# Nanobody variants against a YlbF family regulator

Target, a YlbF family regulator from Planctomycetota: MEDIIADARALGKKIAANPRTKSFMAAARAVAEDRDAQNILKAYQDQVMAIRQLEATGKPIEPSEKRKLVDCEAAVAGNGKLKEMMKAQADYLEMMHHINNAIDEASQSGAS

Starting nanobody: EVQLLESGGGEVQPGGSLRLSCAASGFVFEIHTMSWYRQAPGKQREWVSTITVTDSTNYAESVKGRFTISRDNAKNTLYLQMSSLRAEDTAVYYCAKRPYLFDRGGSEGPDYWGQGTLVTVKP

Backbone model:
């Protein structure tokens, strides 16, 4: 158990040092420090939460709720810091996908 | 209102090629990760390929090297170029998107699907 945890920690340090991780953290920080970007992100998240609550209670999602979501998406697309955060997140998640696949393949290999 | 309209399916001989298109509307296409899925008769729908907002691409192992996903944000259109087609590629192909922009790192599948376009590779 301890050797597996040590290897996991070493992998985590390599992930943290990777440019994709650093770019994502920097882009996320830039959004966190920009009031306009934060307001746009909050409006989007609030609208998503409202829609998810309707879905969870079995209520119909009105056309106005769908239009509001599209308006929030357009605001996100028009904000440079939010767009940069989305790009950096996509690159980061791609890296994590490859890492997870490598782990899955190694752990699911039969006896060599 | 999200709409995804696939086209370009048809019958083709083994080794042949087809290009599928998916016309998208009702959402801000350029900021969404888009995917292709397929469903063979009597089988579960399976993932084929994904393209991100940075045009990074991923493929199911069964199609890697034979299929190419691409997008044209000016035309709100997703593409799948299929080559070296095999009988096992016979399926209804679906354009798909996830419901929301910021995925919590989920393995959650798409919630929006097109009606599909049939690809038949003759035996």
């Amino acid at each position: 158990m301890e050797d597996i945890i040590a290897d996991a920690r070493a992998l985590g340090k390599k992930i943290a040092a990777n440019p994709r991780t650093k770019s994502f953290m920097a882009a996320a920080r830039a959004v966190a420090e920009d009031r306009d970007a934060q307001n746009i992100l909050k409006a989007y998240q609030d609208q998503v939460m409202a829609i998810r609550q309707l879905e969870a209670t079995g209520k119909p999602i009105e056309p106005s709720e769908k239009r509001k979501l599209v308006d929030c998406e357009a605001a996100v697309a028009g904000n440079g810091k939010l767009k940069e955060m989305m790009k950096a997140q996509a690159d980061y998640l791609e890296m994590m996908h490859h890492i997870n696949n490598a782990i899955d393949e190694a752990s699911q290999s039969g006896a060599s | 209102e999200v709409q995804l309209l696939e086209s370009g399916g048809g019958e083709v001989q083994p080794g042949g090629s087809l290009r599928l298109s998916c016309a998208a509307s009702g959402f801000v296409f350029e900021i969404h990760t888009m995917s292709w899925y397929r469903q063979a008769p009597g089988k579960q729908r399976e993932w084929v390929s994904t393209i991100t907002v940075t045009d990074s691409t991923n493929y199911a192992e069964s199609v890697k090297g034979r299929f190419t996903i691409s997008r044209d944000n000016a035309k709100n259109t997703l593409y799948l170029q299929m080559s070296s087609l095999r009988a096992e590629d016979t399926a209804v192909y679906y354009c798909a998107k996830r419901p929301y922009l910021f995925d919590r790192g989920g393995s959650e599948g798409p919630d929006y699907w097109g009606q599909g376009t049939l690809v038949t590779v003759k035996p």

The site lay on the target's helices. The binder's CDR1 sat around target Glu73, CDR2 met target Lys87 and Asp91, and CDR3 covered a largely hydrophobic surface including target Tyr44, Val48, Leu69 and Met86. Numbering runs sequentially along each chain and follows no antibody scheme.

Every structure and binding effect described here was computed, not measured. Each step mutated the incumbent, the best design up to that point, and was compared with it.

1. With methionine in place of binder Leu101, predicted affinity fell. The CDR3 leucine had nestled among target Tyr44, Glu73, Val76 and Met86, with a backbone hydrogen bond to Tyr44. The variant could not be placed reliably, perhaps because a flexible, unbranched chain filled that space less well.

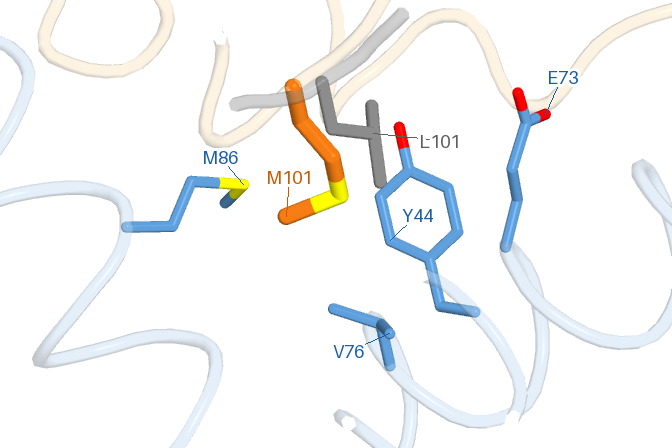
Methionine in place of Leu101 near target Tyr44 and Met86, with the old side chain gray, the new orange and target residues blue. Only one of the repeated predictions is pictured each time, with dashes for its possible hydrogen bonds; only those that persist from model to model count as bonds in the text.

2. Histidine in place of Ser56, in the binder's CDR2, left modelled binding about as it was. Serine had only grazed target Asp91 and Glu94, whereas histidine rested against Glu94. The added contact brought no evident benefit, and the incumbent stayed.

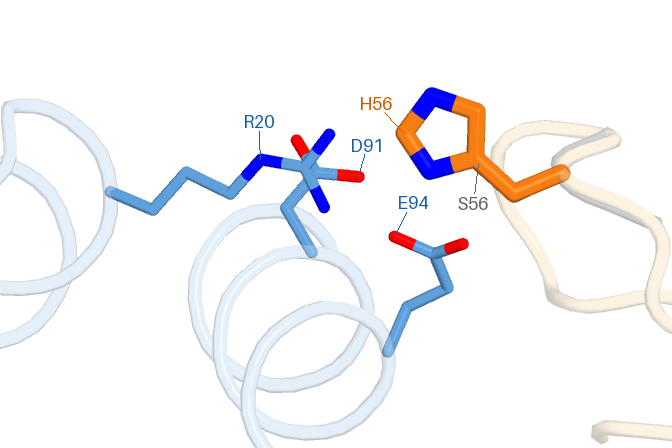
Histidine in place of Ser56, near target Asp91 and Glu94.

3. The next mutation was arginine in place of binder Tyr100, which worsened predicted binding. The CDR3 ring had lain against target Val48, Arg52 and Leu69. No dependable complex emerged with arginine, whose charge probably suited neither the hydrophobic residues nor the positive Arg52.

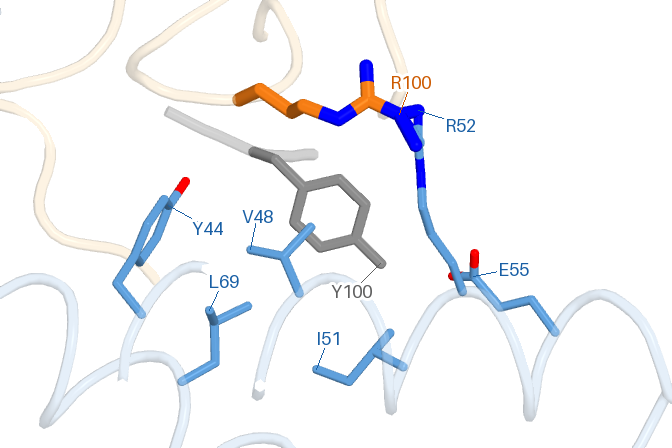
Arginine in place of Tyr100, near target Val48, Arg52 and Leu69.

4. With tryptophan in place of binder Val53 and tyrosine in place of Ser56, computed affinity decreased. Both CDR2 residues had skimmed the target, valine at Met86, Lys87 and Ala90, serine at Asp91 and Glu94. The variant's placement was uncertain. Crowding was plausible, but neither ring could be blamed individually.

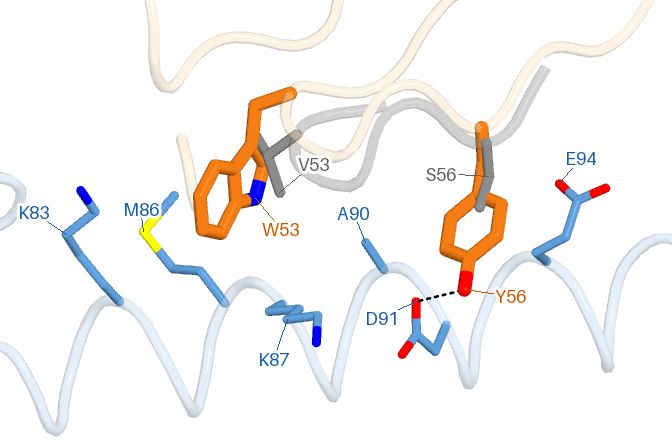
Tryptophan and tyrosine in place of Val53 and Ser56, near target Lys87 and Asp91.

5. Tryptophan in place of Tyr100, in the binder's CDR3, weakened predicted binding. Tyrosine's fit against target Val48, Arg52 and Leu69 gave way to an unsettled model. An aromatic side chain was apparently not enough, and tyrosine's size or hydroxyl may have mattered.

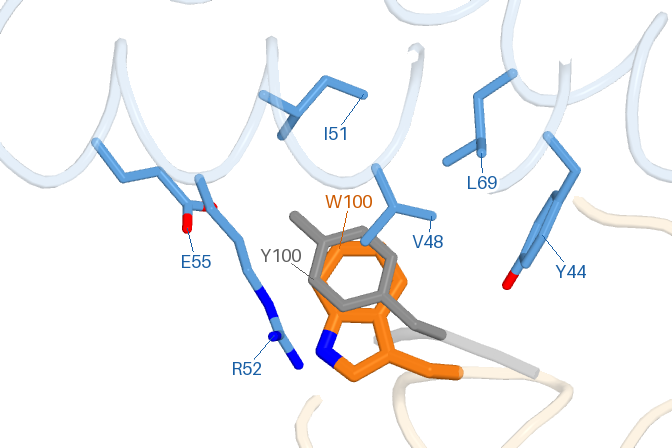
Tryptophan in place of Tyr100, near target Val48, Arg52 and Leu69.

6. Next came proline in place of binder His32, which worsened modelled binding. The CDR1 histidine had touched and hydrogen-bonded to target Glu73. Proline could not donate that bond and may have bent the loop, although the variant's position was too uncertain to tell.

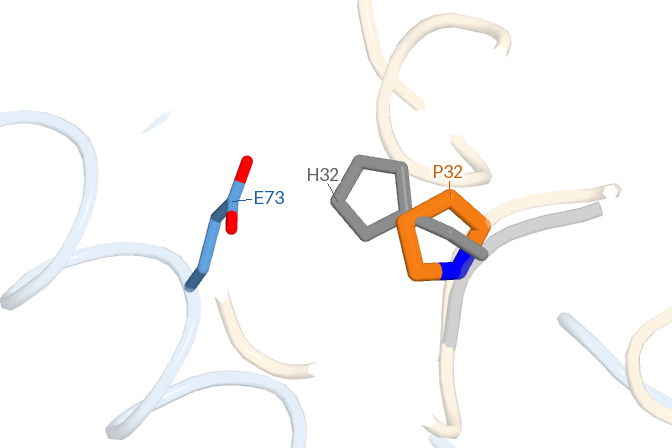
Proline in place of His32, overlaid on the earlier design's pose beside target Glu73.

7. With phenylalanine in place of binder Pro99, predicted affinity increased. Proline had made no consistent contact, while the new CDR3 ring reached target Val48, Ile51, Arg52 and Leu69, probably burying more hydrophobic surface. Binder Tyr100 traded target Arg52 for Tyr44, binder Asp103 gained target Leu93, and binder Leu101 lost target Glu73. This variant became the incumbent.

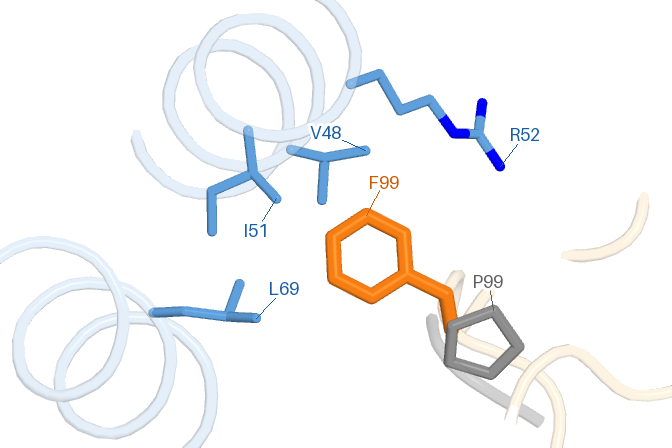
Phenylalanine in place of Pro99, near target Val48, Ile51, Arg52 and Leu69.

8. Tyrosine in place of His32 and lysine in place of Thr54, made together in the binder, greatly weakened predicted binding. Histidine had hydrogen-bonded to target Glu73, while threonine had bonded to target Asp91 and leaned on target Lys87. No trustworthy arrangement remained, and this step alone could not separate the two effects.

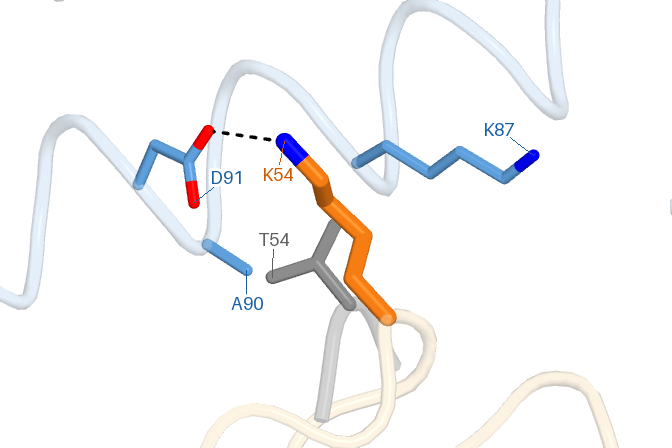
Lysine in place of Thr54, near target Lys87 and Asp91.

9. Then came tyrosine in place of binder His32 alone, which made computed binding far worse. The complex was again poorly defined, suggesting that the longer ring could not reproduce histidine's bond to target Glu73. This mutation sufficed for a large loss, leaving the effect of binder Lys54 unknown.

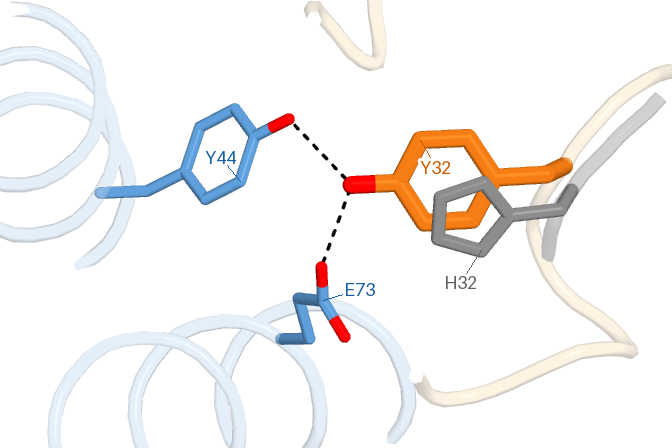
Tyrosine in place of His32, near target Tyr44 and Glu73.

10. With tyrosine in place of binder Phe27 and aspartate in place of Ser56, expected affinity dropped sharply. The CDR1 phenylalanine had brushed target Val70 and Glu73, and the incumbent's serine had hydrogen-bonded to target Glu94. The variant had no clear placement. Repulsion between aspartate and target Asp91 and Glu94 was plausible, but neither mutation was tested alone.

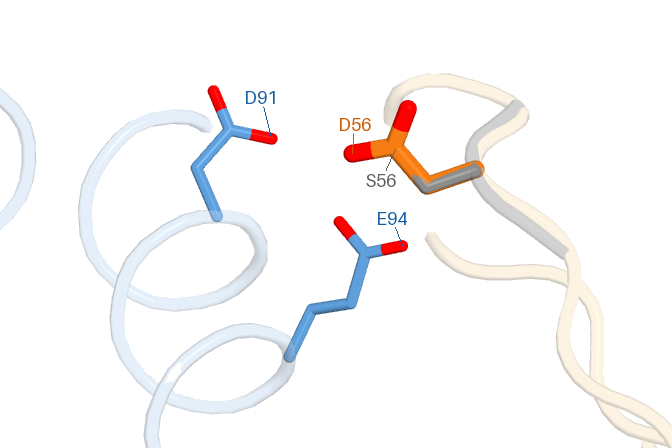
Aspartate in place of Ser56, overlaid on the earlier design's pose beside target Asp91 and Glu94.

11. Tyrosine in place of Phe99 and valine in place of Leu101, both in the binder's CDR3, left predicted binding roughly unchanged. Tyrosine kept target Ile51 and Arg52, gave up Val48 and Leu69, and added a hydrogen bond to Glu55 and a backbone one to Tyr44. Valine preserved leucine's contacts with target Tyr44 and Met86. Despite extra packing elsewhere, gains and losses seemingly balanced, and neither mutation was kept.

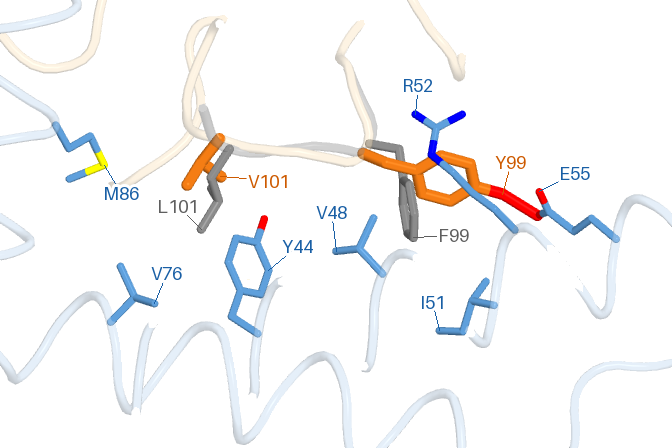
Tyrosine and valine in place of Phe99 and Leu101, near target Tyr44, Glu55 and Met86.

12. With isoleucine in place of binder Val53, modelled affinity rose. Valine had scarcely reached the target, whereas isoleucine, one carbon larger, settled against target Met86 and Lys87. It probably closed a small gap beneath CDR2, and it joined Phe99 in the incumbent.

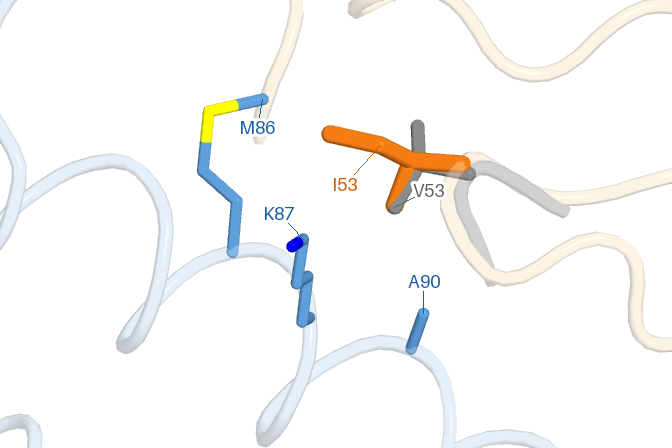
Isoleucine in place of Val53, near target Met86, Lys87 and Ala90.

13. This step put isoleucine in place of binder Tyr100, which worsened predicted binding greatly. The incumbent's tyrosine had rested on target Tyr44 and Val48, and the variant found no convincing fit. A short, branched side chain presumably lacked the ring's reach and flat face.

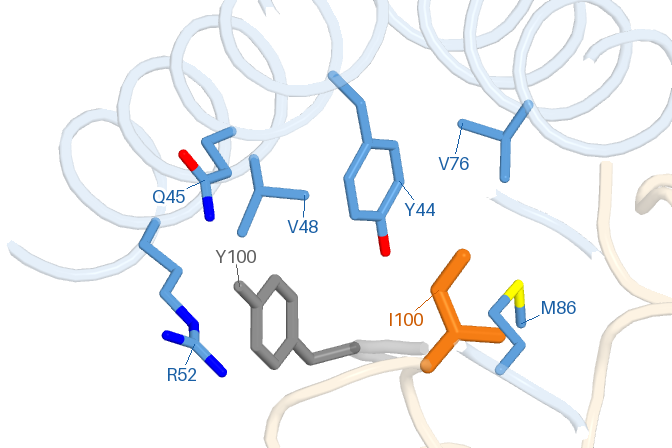
Isoleucine in place of Tyr100, overlaid on the earlier design's pose beside target Tyr44 and Val48.

14. With isoleucine in place of binder Phe27, computed affinity declined. A glancing contact with target Val70 disappeared, while one with Glu73 remained. Binder His32 lost its packing against target Glu73, although binder Asp111 gained a salt bridge to target Arg52. Phenylalanine may therefore have helped by supporting the shape of CDR1.

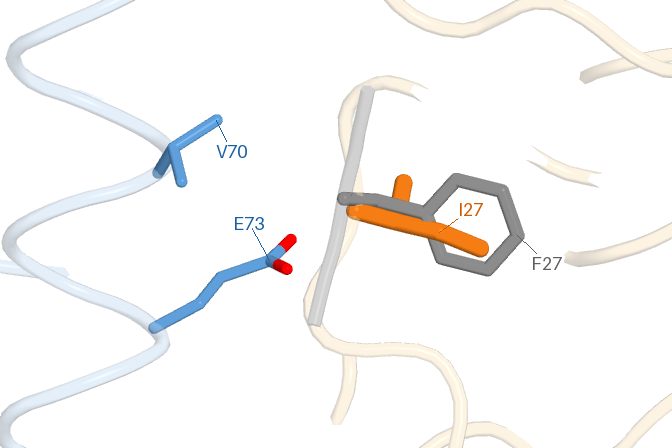
Isoleucine in place of Phe27, near target Val70 and Glu73.

15. Serine in place of Thr54 and methionine in place of Phe99, paired in the binder, strengthened predicted binding. Serine retained threonine's contacts with target Lys87 and Asp91. Methionine kept target Ile51 and Leu69 but released Val48 and Arg52. Binder Tyr100 left target Tyr44 for Arg52, which binder Arg104 also reached, and binder Ser56 gained a hydrogen bond to target Asp91. Slimmer side chains may have let their neighbours settle. Neither mutation could be credited alone, and both entered the incumbent.

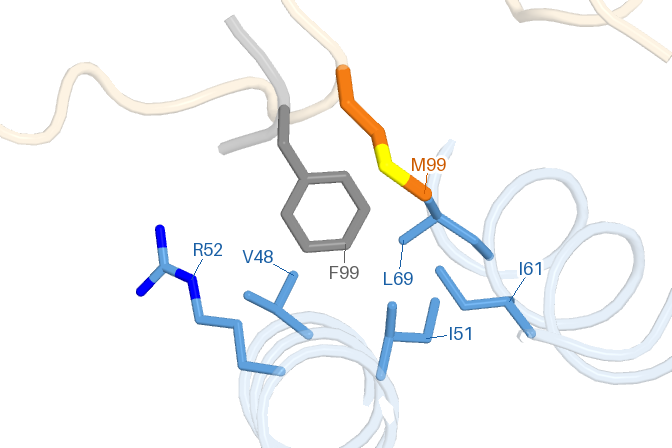
Methionine in place of Phe99, near target Ile51, Arg52 and Leu69.

16. Next was arginine in place of binder Ile31, which made modelled binding much worse. The CDR1 isoleucine had tucked against target Glu73, Val76 and Ala77. The variant could not be positioned with confidence, suggesting that this snug, partly hydrophobic spot disfavored a long, charged chain despite the nearby glutamate.

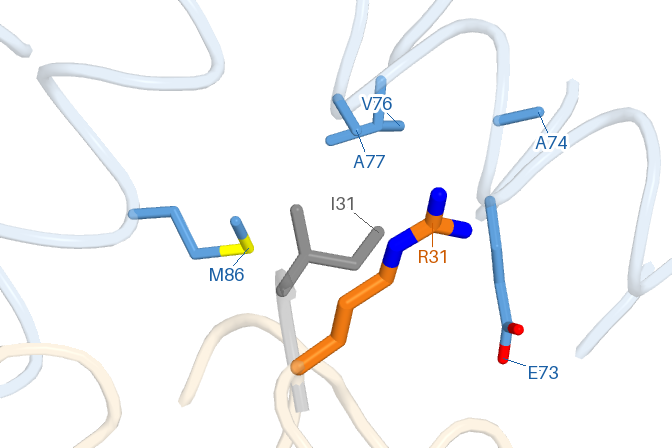
Arginine in place of Ile31, near target Glu73, Val76 and Ala77.

The best design came from step 15, carried Ile53, Ser54 and Met99, and was predicted to bind far better than the start: EVQLLESGGGEVQPGGSLRLSCAASGFVFEIHTMSWYRQAPGKQREWVSTITISDSTNYAESVKGRFTISRDNAKNTLYLQMSSLRAEDTAVYYCAKRMYLFDRGGSEGPDYWGQGTLVTVKP

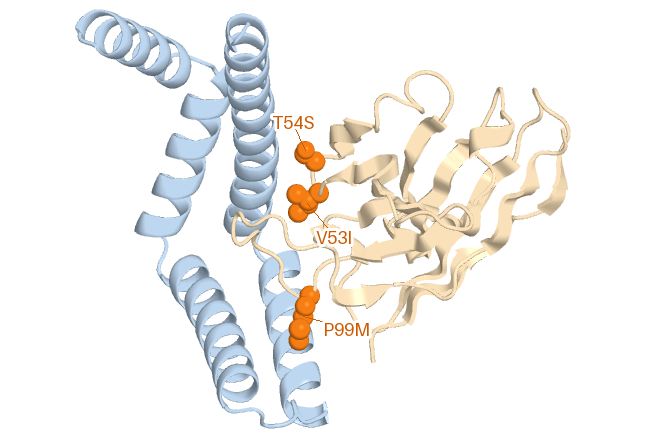
The final complex, with the target pale blue, the binder pale orange and side chains differing from the start as orange spheres.

The predictions favored a hydrophobic CDR3. Binder position 99 suited methionine or an aromatic ring reaching target Ile51, and position 100 preferred tyrosine to every replacement tried. Position 101 suited leucine, or valine alongside Tyr99, against target Tyr44 and Met86, which the unmutated binder Phe102 also covered. In CDR1, they favored Phe27, a hydrophobic Ile31 and His32 bonded to target Glu73. In CDR2, they favored isoleucine at 53, with small hydroxyl side chains at 54 and 56 facing target Asp91. They argued against arginine at 31 or 100, proline or tyrosine at 32, and methionine at 101. On the weaker evidence of paired mutations, they also disfavored bulky rings at both 53 and 56, and an acid at 56.